An exposed pair of phenylalanines, bordered by arginines and open stretches of backbone, sets a binder a mixed chemical problem: it has to cover greasy rings without leaving the nearby charges and hydrogen-bonding groups short of partners. The site lies on 50S ribosomal protein L13 from the DPANN group of archaea, and the binder is a helical miniprotein of 75 residues.

The target sequence is: MIMVIAINGEGLVLGRLASFTAKKISQENVEIIIYNAKKIVVSGQKKDILRRYQQRRKKGDPIRGPFFPRTSVGIVRRAVRGMLGHTSPKGKARFKLLKVYEREDYGDAKDIIKVEVKTAKALEKSKYMTIGKLSQELGY

The starting binder is: MDDIVVLLRILAEDVLEHSERVRGDPELRAVAEESLRLIYSDEPVDLERASELFRRGLRLSREFRERERERRRRQ

The predicted pose of the binder on its target:
């Protein structure tokens, strides 16, 4: 029986959440759903992570922004993927156990256990930004 | 792992996964390679250096995309 765990990403620090998630999948072979992906945070001041810039937008371009995910879901998935060893067949199978949603919930499925990941909670005195904001700043 | 290190790894891996496209951009490749050397060294990661590499990598990635966009417009 494979357990399904749901984690509310709001206010959780990306690296700690990704580490917890990868460990759970690798050790326990559980399916993990992370929701509220836009509200996951990264520690650090905005200035230290990004430069302010103004840039005239060009019309849409079929070449995707090539070297960093532009969506909150993509950023979270890539953070976990890097901790699973996804180049191996085992790592690829483990990565399939991860689902990430921007939605504020994941629905009302009965067989899903909500888990609070206290060790990933952002400390009140830390400076941080949401990955939704990060994604927005990187988008075209 | 500190968040800036996670973000830097994501960028560096993405650049190197597109190695054919970035073969003509040695500066972007160099940033990605230096980033992975920093992340996977036996020493504690210098977080200021990681932040600098991340910001530079993002800028170079955008400039690469702008050059690709201009090249396509001429065709």

All structures and binding outcomes here are computed predictions, and none has been measured. At the start, the binder's first and fourth helices share target Phe67 and Phe68, and the first also reaches target Gly15, Ser43, Arg78 and Arg81. Each variant is made from, and compared with, the best binder so far, called the parent.

The first variant is L7M+D14S. Binder Leu7 rests on target Phe68 and Leu134, while binder Asp14 touches target Phe67, hydrogen-bonds to the Phe68 backbone and pairs with Arg78. Carrying both edits, the binder is predicted to bind worse than the parent. No reliable bound arrangement emerges, so the cost could lie in the more flexible methionine, the missing charge or both.

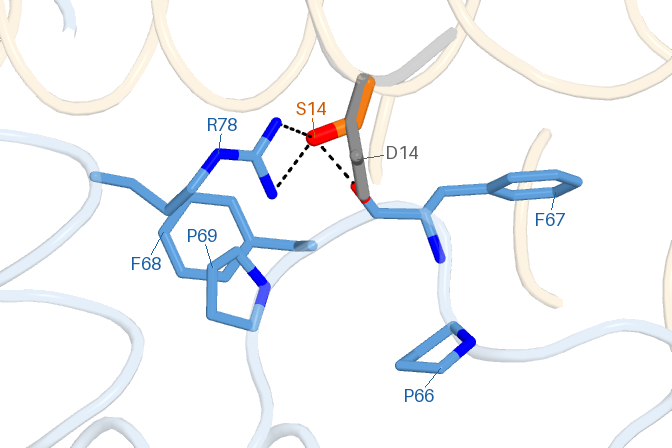
D14S beside target Phe67, Phe68 and Arg78, with the old side chain gray, the new one orange and target residues blue. Only one of the repeated predictions is pictured each time, with dashes for its possible hydrogen bonds; only those that persist from model to model count as bonds in the text.

R9F replaces an arginine that hydrogen-bonds to the backbone of target Ala79 and lies against Gly82. With R9F included, the binder is expected to fall far short of the parent. Its placement is uncertain, but a rigid ring with no hydrogen-bond donor plausibly suits this exposed backbone less than a long, polar side chain does.

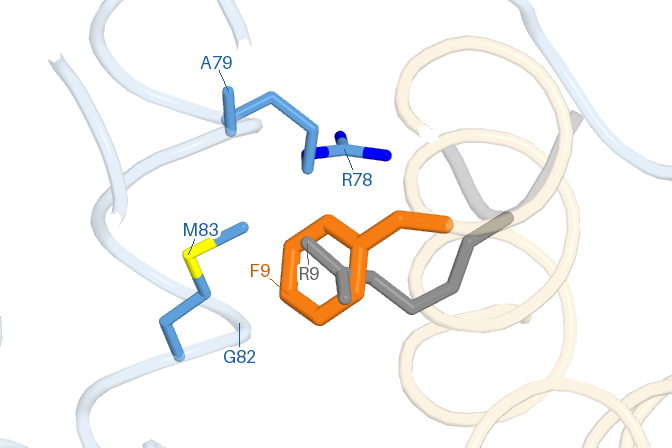
R9F near target Arg78, Ala79, Gly82 and Met83.

V15T+E68N alters a valine touching target Phe67 and a glutamate with no steady partner. Predicted binding after these edits is greatly reduced, and the complex is poorly defined. Threonine may put an unwelcome hydroxyl beside the ring, though its effect is not isolated.

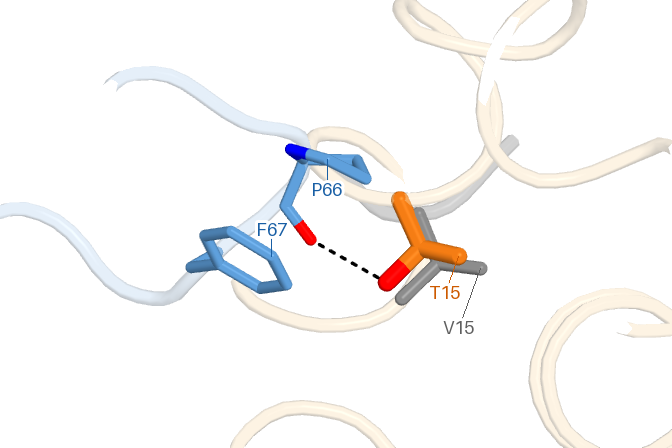
V15T beside target Pro66 and Phe67.

R9Y+L11P changes the arginine at target Ala79 and Gly82, along with a leucine on target Phe68. If we introduce the pair, the prediction is much looser binding, without a dependable structure. Proline lacks a backbone NH and probably disrupts the first helix, while tyrosine may share phenylalanine's difficulty at binder position 9.

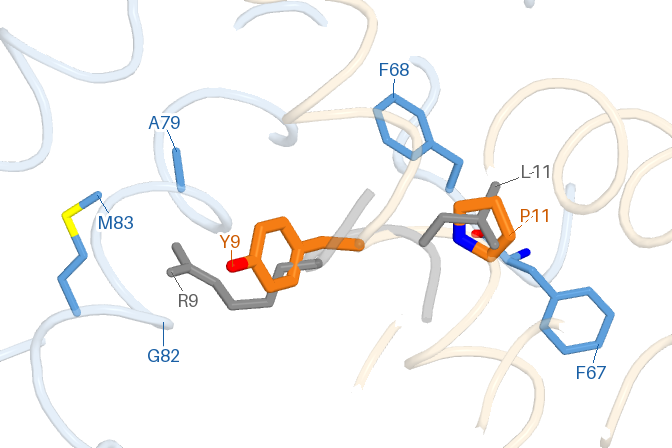
R9Y+L11P overlaid on the parent's pose, near target Phe67, Phe68, Ala79 and Gly82.

In D3E+E66A, only binder Asp3 has steady contacts to begin with: it touches target Val42 and hydrogen-bonds to the Gly15 and Ser43 backbones and the Ser43 hydroxyl. With these edits, modelled affinity falls steeply. The new contacts cannot be read, but glutamate keeps the charge, so its extra length may be what fits this network badly.

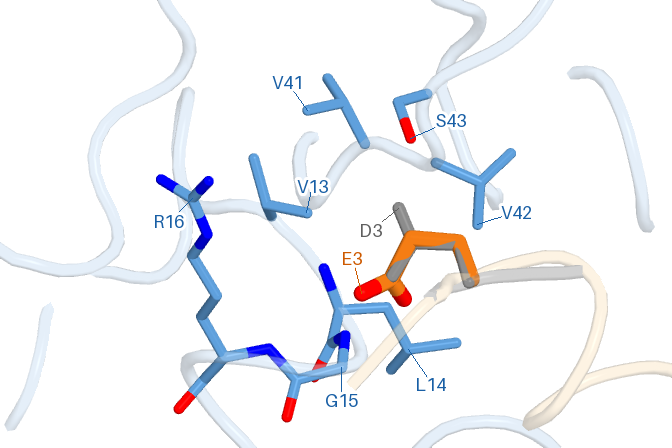
D3E overlaid on the parent's pose, near target Gly15, Val42 and Ser43.

D3N+V22L changes the same aspartate and a valine lying on target Phe67. Against the parent, the computed advantage goes to the parent by a wide margin, and the variant finds no convincing fit. Asparagine keeps the length but drops the charge. Together, the two Asp3 variants suggest that both properties matter, although each carries a second edit.

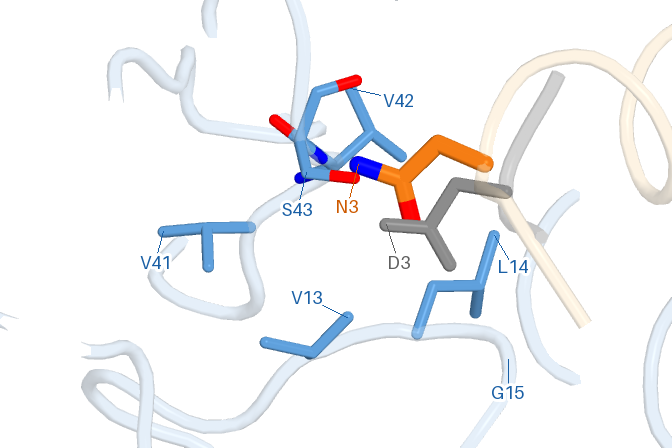
D3N overlaid on the parent's pose, near target Leu14, Gly15, Val42 and Ser43.

I10F+R65K edits an isoleucine nestled among target Phe68, Pro69, Arg78 and Ala79, and an arginine against target Gly65. Carrying these, the binder is predicted to bind far worse than the parent. There is no trustworthy geometry to inspect, but the ring may be too large for so enclosed a spot.

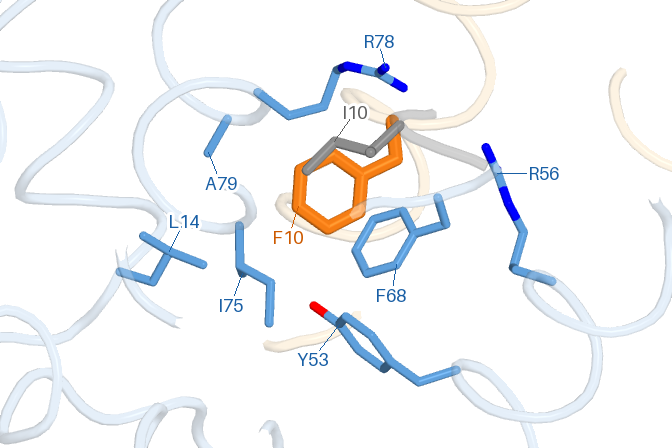
I10F among target Phe68, Ile75, Arg78 and Ala79.

G24E+F54W+R65I changes a glycine with no steady contact, a phenylalanine on target Ile49 and Phe68, and the arginine at target Gly65. As long as all three are included, the binder is expected to outbind the parent, and this variant takes its place. Binder Trp54 keeps both contacts and adds a hydrogen bond to the target Ile49 backbone. Binder Ile65 still meets target Gly65, and binder Glu24 stays free. Elsewhere, binder Glu13 gains a salt bridge to target Arg81, while binder Arg55 releases target Asp48 and Ile49. Tryptophan's combination of a ring and an NH donor is an attractive explanation, but the credit belongs to the set.

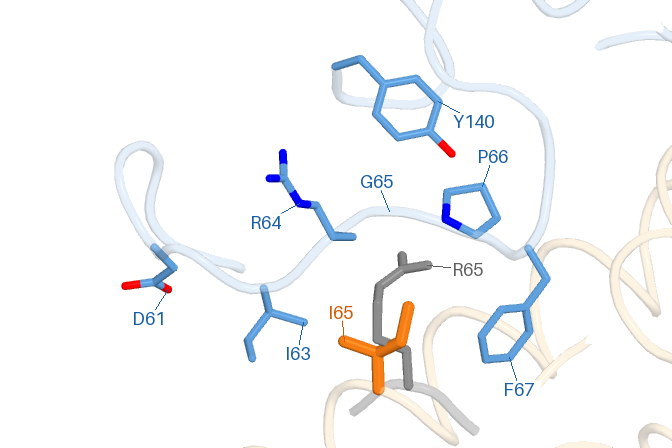
R65I near target Ile63, Gly65 and Phe67.

R9A+I65E trims the arginine at target Ala79 and Gly82 and replaces the isoleucine on target Gly65. Computed binding after this pair is sharply reduced, with no clear docking. Alanine probably cannot reach what arginine does, and glutamate may be costly to bury against the target loop.

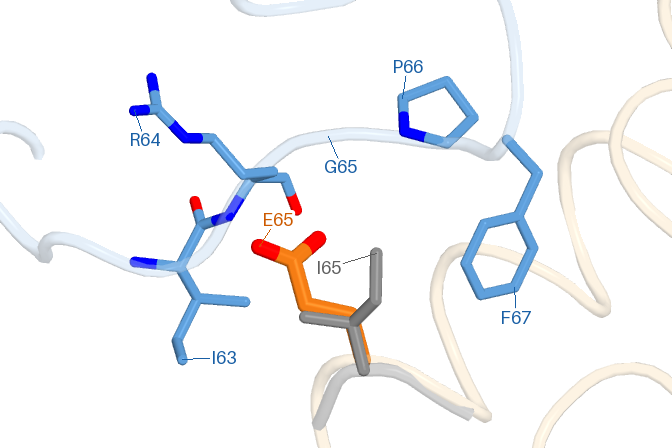
I65E overlaid on the parent's pose, near target Ile63, Gly65 and Phe67.

Y40E replaces a third-helix tyrosine that has no lasting contact with the target. If we introduce it, we see tighter predicted binding, and the edit is kept. The glutamate makes no steady contact either. Binder Val6 now touches target Leu14, and binder Arg9 loses its bond to target Ala79, so that particular bond appears dispensable. These distant shifts do not clearly explain the gain.

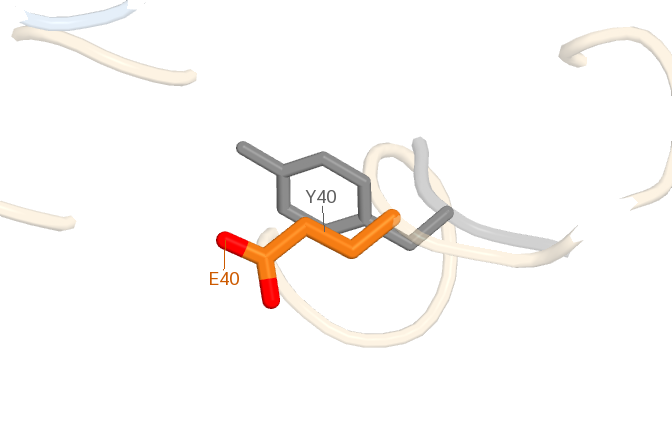
Y40E, with no target residue close enough to draw.

S51R changes a fourth-helix serine that also lacks a regular target partner. With S51R, predicted affinity rises, and the variant becomes the parent. The arginine does not engage the target and no contacts change, which leaves the improvement unexplained.

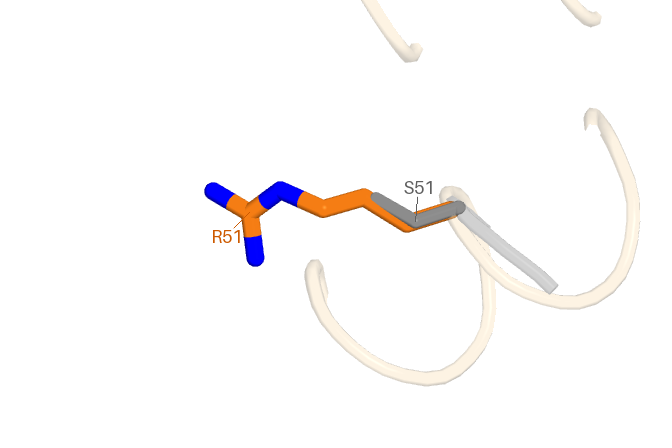
S51R, with no target residue within drawing distance.

E13D+D14W shortens the glutamate paired with target Arg81 and replaces the aspartate held by target Phe67, Phe68 and Arg78. Set against this variant, the parent has a large modelled advantage. No firm structure results; a shorter reach and a bulky ring in a small polar site could both contribute.

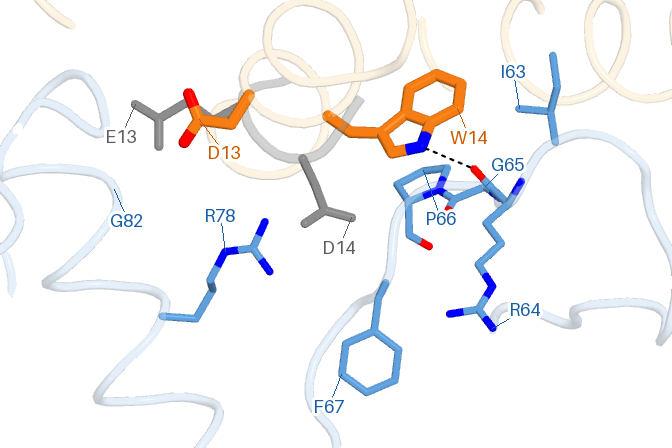
E13D+D14W near target Pro66, Phe67, Arg78 and Gly82.

E13G+F64M removes that same glutamate side chain and swaps a phenylalanine lying on target Ile63 and Phe67. Carrying both, the binder is computed to bind far worse than the parent. Binder Gly13 has no partner, and binder Met64 retains only target Phe67. Binder Asp3 and Leu7 gain contacts, while binder Met1 and Ser61 lose some. The missing salt bridge and glycine's tendency to loosen helices are likely contributors.

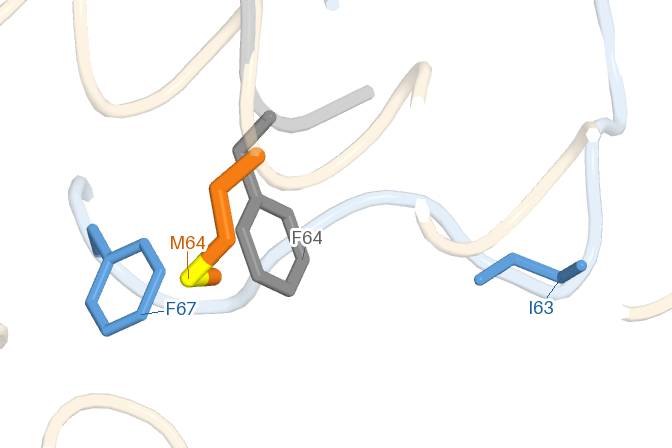
F64M beside target Ile63 and Phe67.

D14S+V31W revisits the aspartate at target Phe67, Phe68 and Arg78, together with a third-helix valine that makes no steady contact. With both included, the binder is expected to outbind the parent, and both are carried forward. Binder Ser14 touches target Phe67 and hydrogen-bonds to its backbone and to Arg78, while binder Trp31 finds no partner. Binder Glu13 adds a salt bridge to target Arg78, perhaps covering for the lost charge, and binder Trp54 reaches target Leu138. Since D14S also appears in the unsuccessful first variant, its value seems to depend on the parent or the accompanying edit.

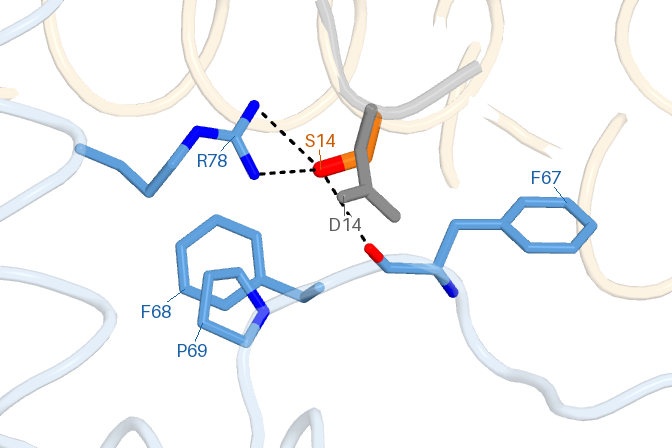
D14S beside target Phe67, Phe68, Pro69 and Arg78.

E13D+W54V+R55Y changes the glutamate bridging target Arg78 and Arg81, the tryptophan at target Ile49, Phe68 and Leu138, and an arginine close to the like charge of target Arg51. Predicted binding after these edits is much reduced. Binder Asp13 reaches only target Arg81, and binder Val54 touches only target Ile49, without the hydrogen bond. Binder Tyr55 meets target Ile49 and bonds to target Arg52, but this and new hydrogen bonds elsewhere apparently cannot offset the two shortened side chains.

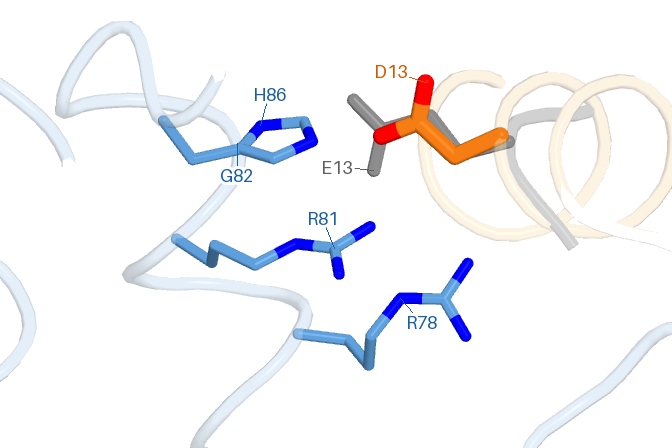
E13D near target Arg78, Arg81 and His86.

L7A+R21Y alters the leucine on target Phe68 and Leu134 and an arginine without a steady partner. If we introduce them, we see far looser modelled binding. Binder Ala7 keeps only target Phe68, and binder Tyr21 just grazes target Arg64. Binder Asp3 loses a bond to target Ser43, and binder Ser14 and Val15 no longer pack against target Phe67. Despite some new contacts, this suggests that leucine's bulk helps seat the whole first helix.

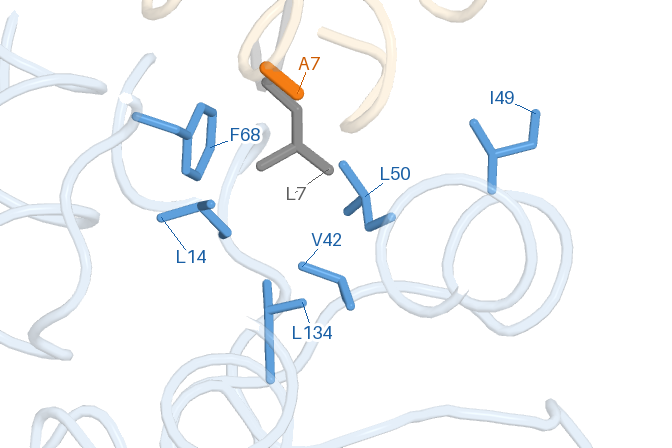
L7A among target Val42, Ile49, Phe68 and Leu134.

L7F+I10E+S19V changes that leucine again, the isoleucine enclosed by target Phe68, Pro69, Arg78 and Ala79, and a loop serine brushing target Ile63. With these edits, predicted affinity drops a long way, and the binder has no assured position. Burying a carboxylate in place of isoleucine is a likely penalty, possibly compounded by crowding from the new phenylalanine.

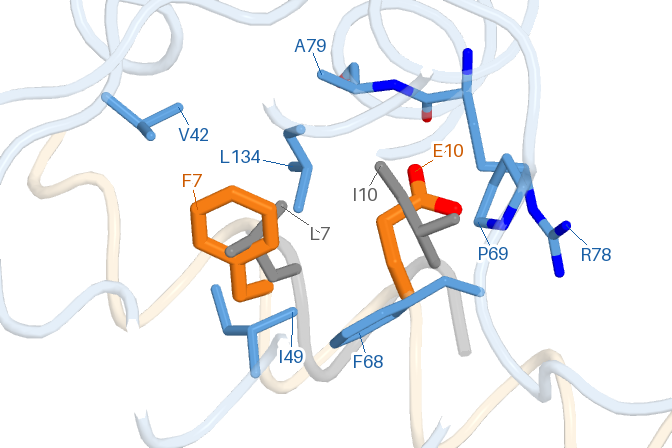
L7F+I10E near target Phe68, Pro69, Arg78, Ala79 and Leu134.

E13D+S14K edits the glutamate paired with target Arg78 and Arg81 and the serine bonded to target Phe67 and Arg78. The computed comparison strongly favors the parent. The variant's contacts are unresolved, but lysine would bring positive charge toward target Arg78 just as the neighboring acid loses reach.

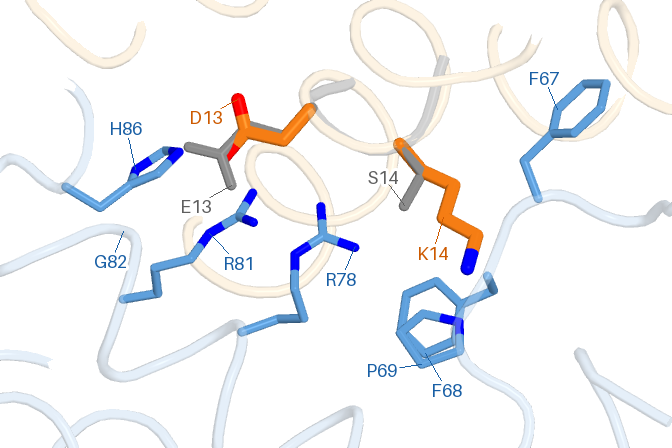
E13D+S14K overlaid on the parent's pose, near target Phe67, Arg78 and Arg81.

R62L+F64L replaces an arginine resting on target Tyr53 and Gln55 and the phenylalanine on target Ile63 and Phe67. Carrying the two leucines, the binder is predicted to bind better than the parent, and both stay. Binder Leu62 lies against target Tyr140, and binder Leu64 keeps target Ile63. Binder Leu7, Arg9 and Glu17 gain contacts with target Ile49, Gly82 and His86, respectively, while the first helix gives up some contact with target Arg78 and Phe67. Nonpolar packing on the tyrosine may help, though neither edit is tested alone.

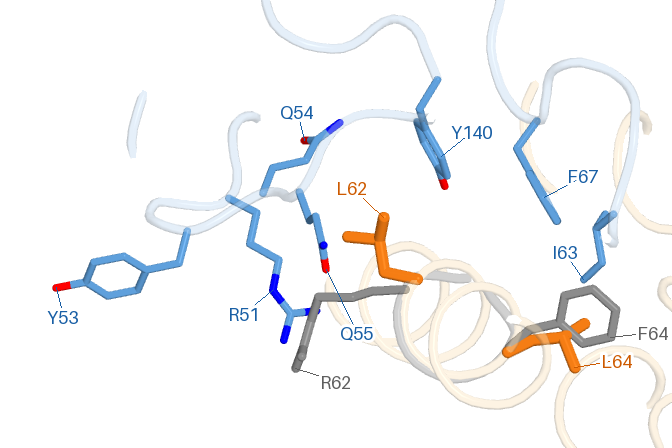
R62L+F64L near target Tyr53, Gln55, Ile63, Phe67 and Tyr140.

This variant is the best overall. It carries D14S+G24E+V31W+Y40E+S51R+F54W+R62L+F64L+R65I and is predicted to bind far better than the starting design, through a confidently modelled interface.

Its sequence is: MDDIVVLLRILAESVLEHSERVREDPELRAWAEESLRLIESDEPVDLERARELWRRGLRLSLELIERERERRRRQ

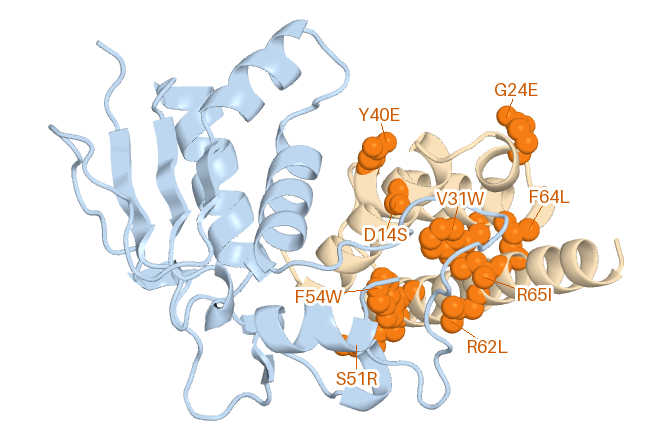
The final complex, with the target pale blue, the binder pale orange and side chains that differ from the start as orange spheres.

The predictions favor a binder that covers target Phe67 and Phe68 with well-fitted nonpolar side chains. On the binder's first helix, that means aliphatic Leu7, Ile10 and Leu11. On its fourth, Trp54 combines packing with a bond to the target Ile49 backbone, and binder Leu58, Leu62, Leu64 and Ile65 extend the cover across target Leu138, Tyr140, Ile63 and Phe67.

Around this core, the favored polar groups have particular lengths. Binder position 3 suits a short acid for target Gly15 and Ser43, and position 9 an arginine beside target Gly82. Binder positions 13 and 17 offer glutamates to target Arg81, and position 14 suits a small hydrogen-bonding residue.

The predictions disfavor variants that put proline or glycine in the first helix, resize its nonpolar core or make it polar, replace binder Asp3 or Arg9, shorten binder Glu13, or bring bulk or positive charge to binder position 14. Most of these lessons rest on combined edits and remain inferences. Of the edits tested alone, Y40E and S51R improve predicted binding without steady target contact, so positions outside the interface also deserve attention.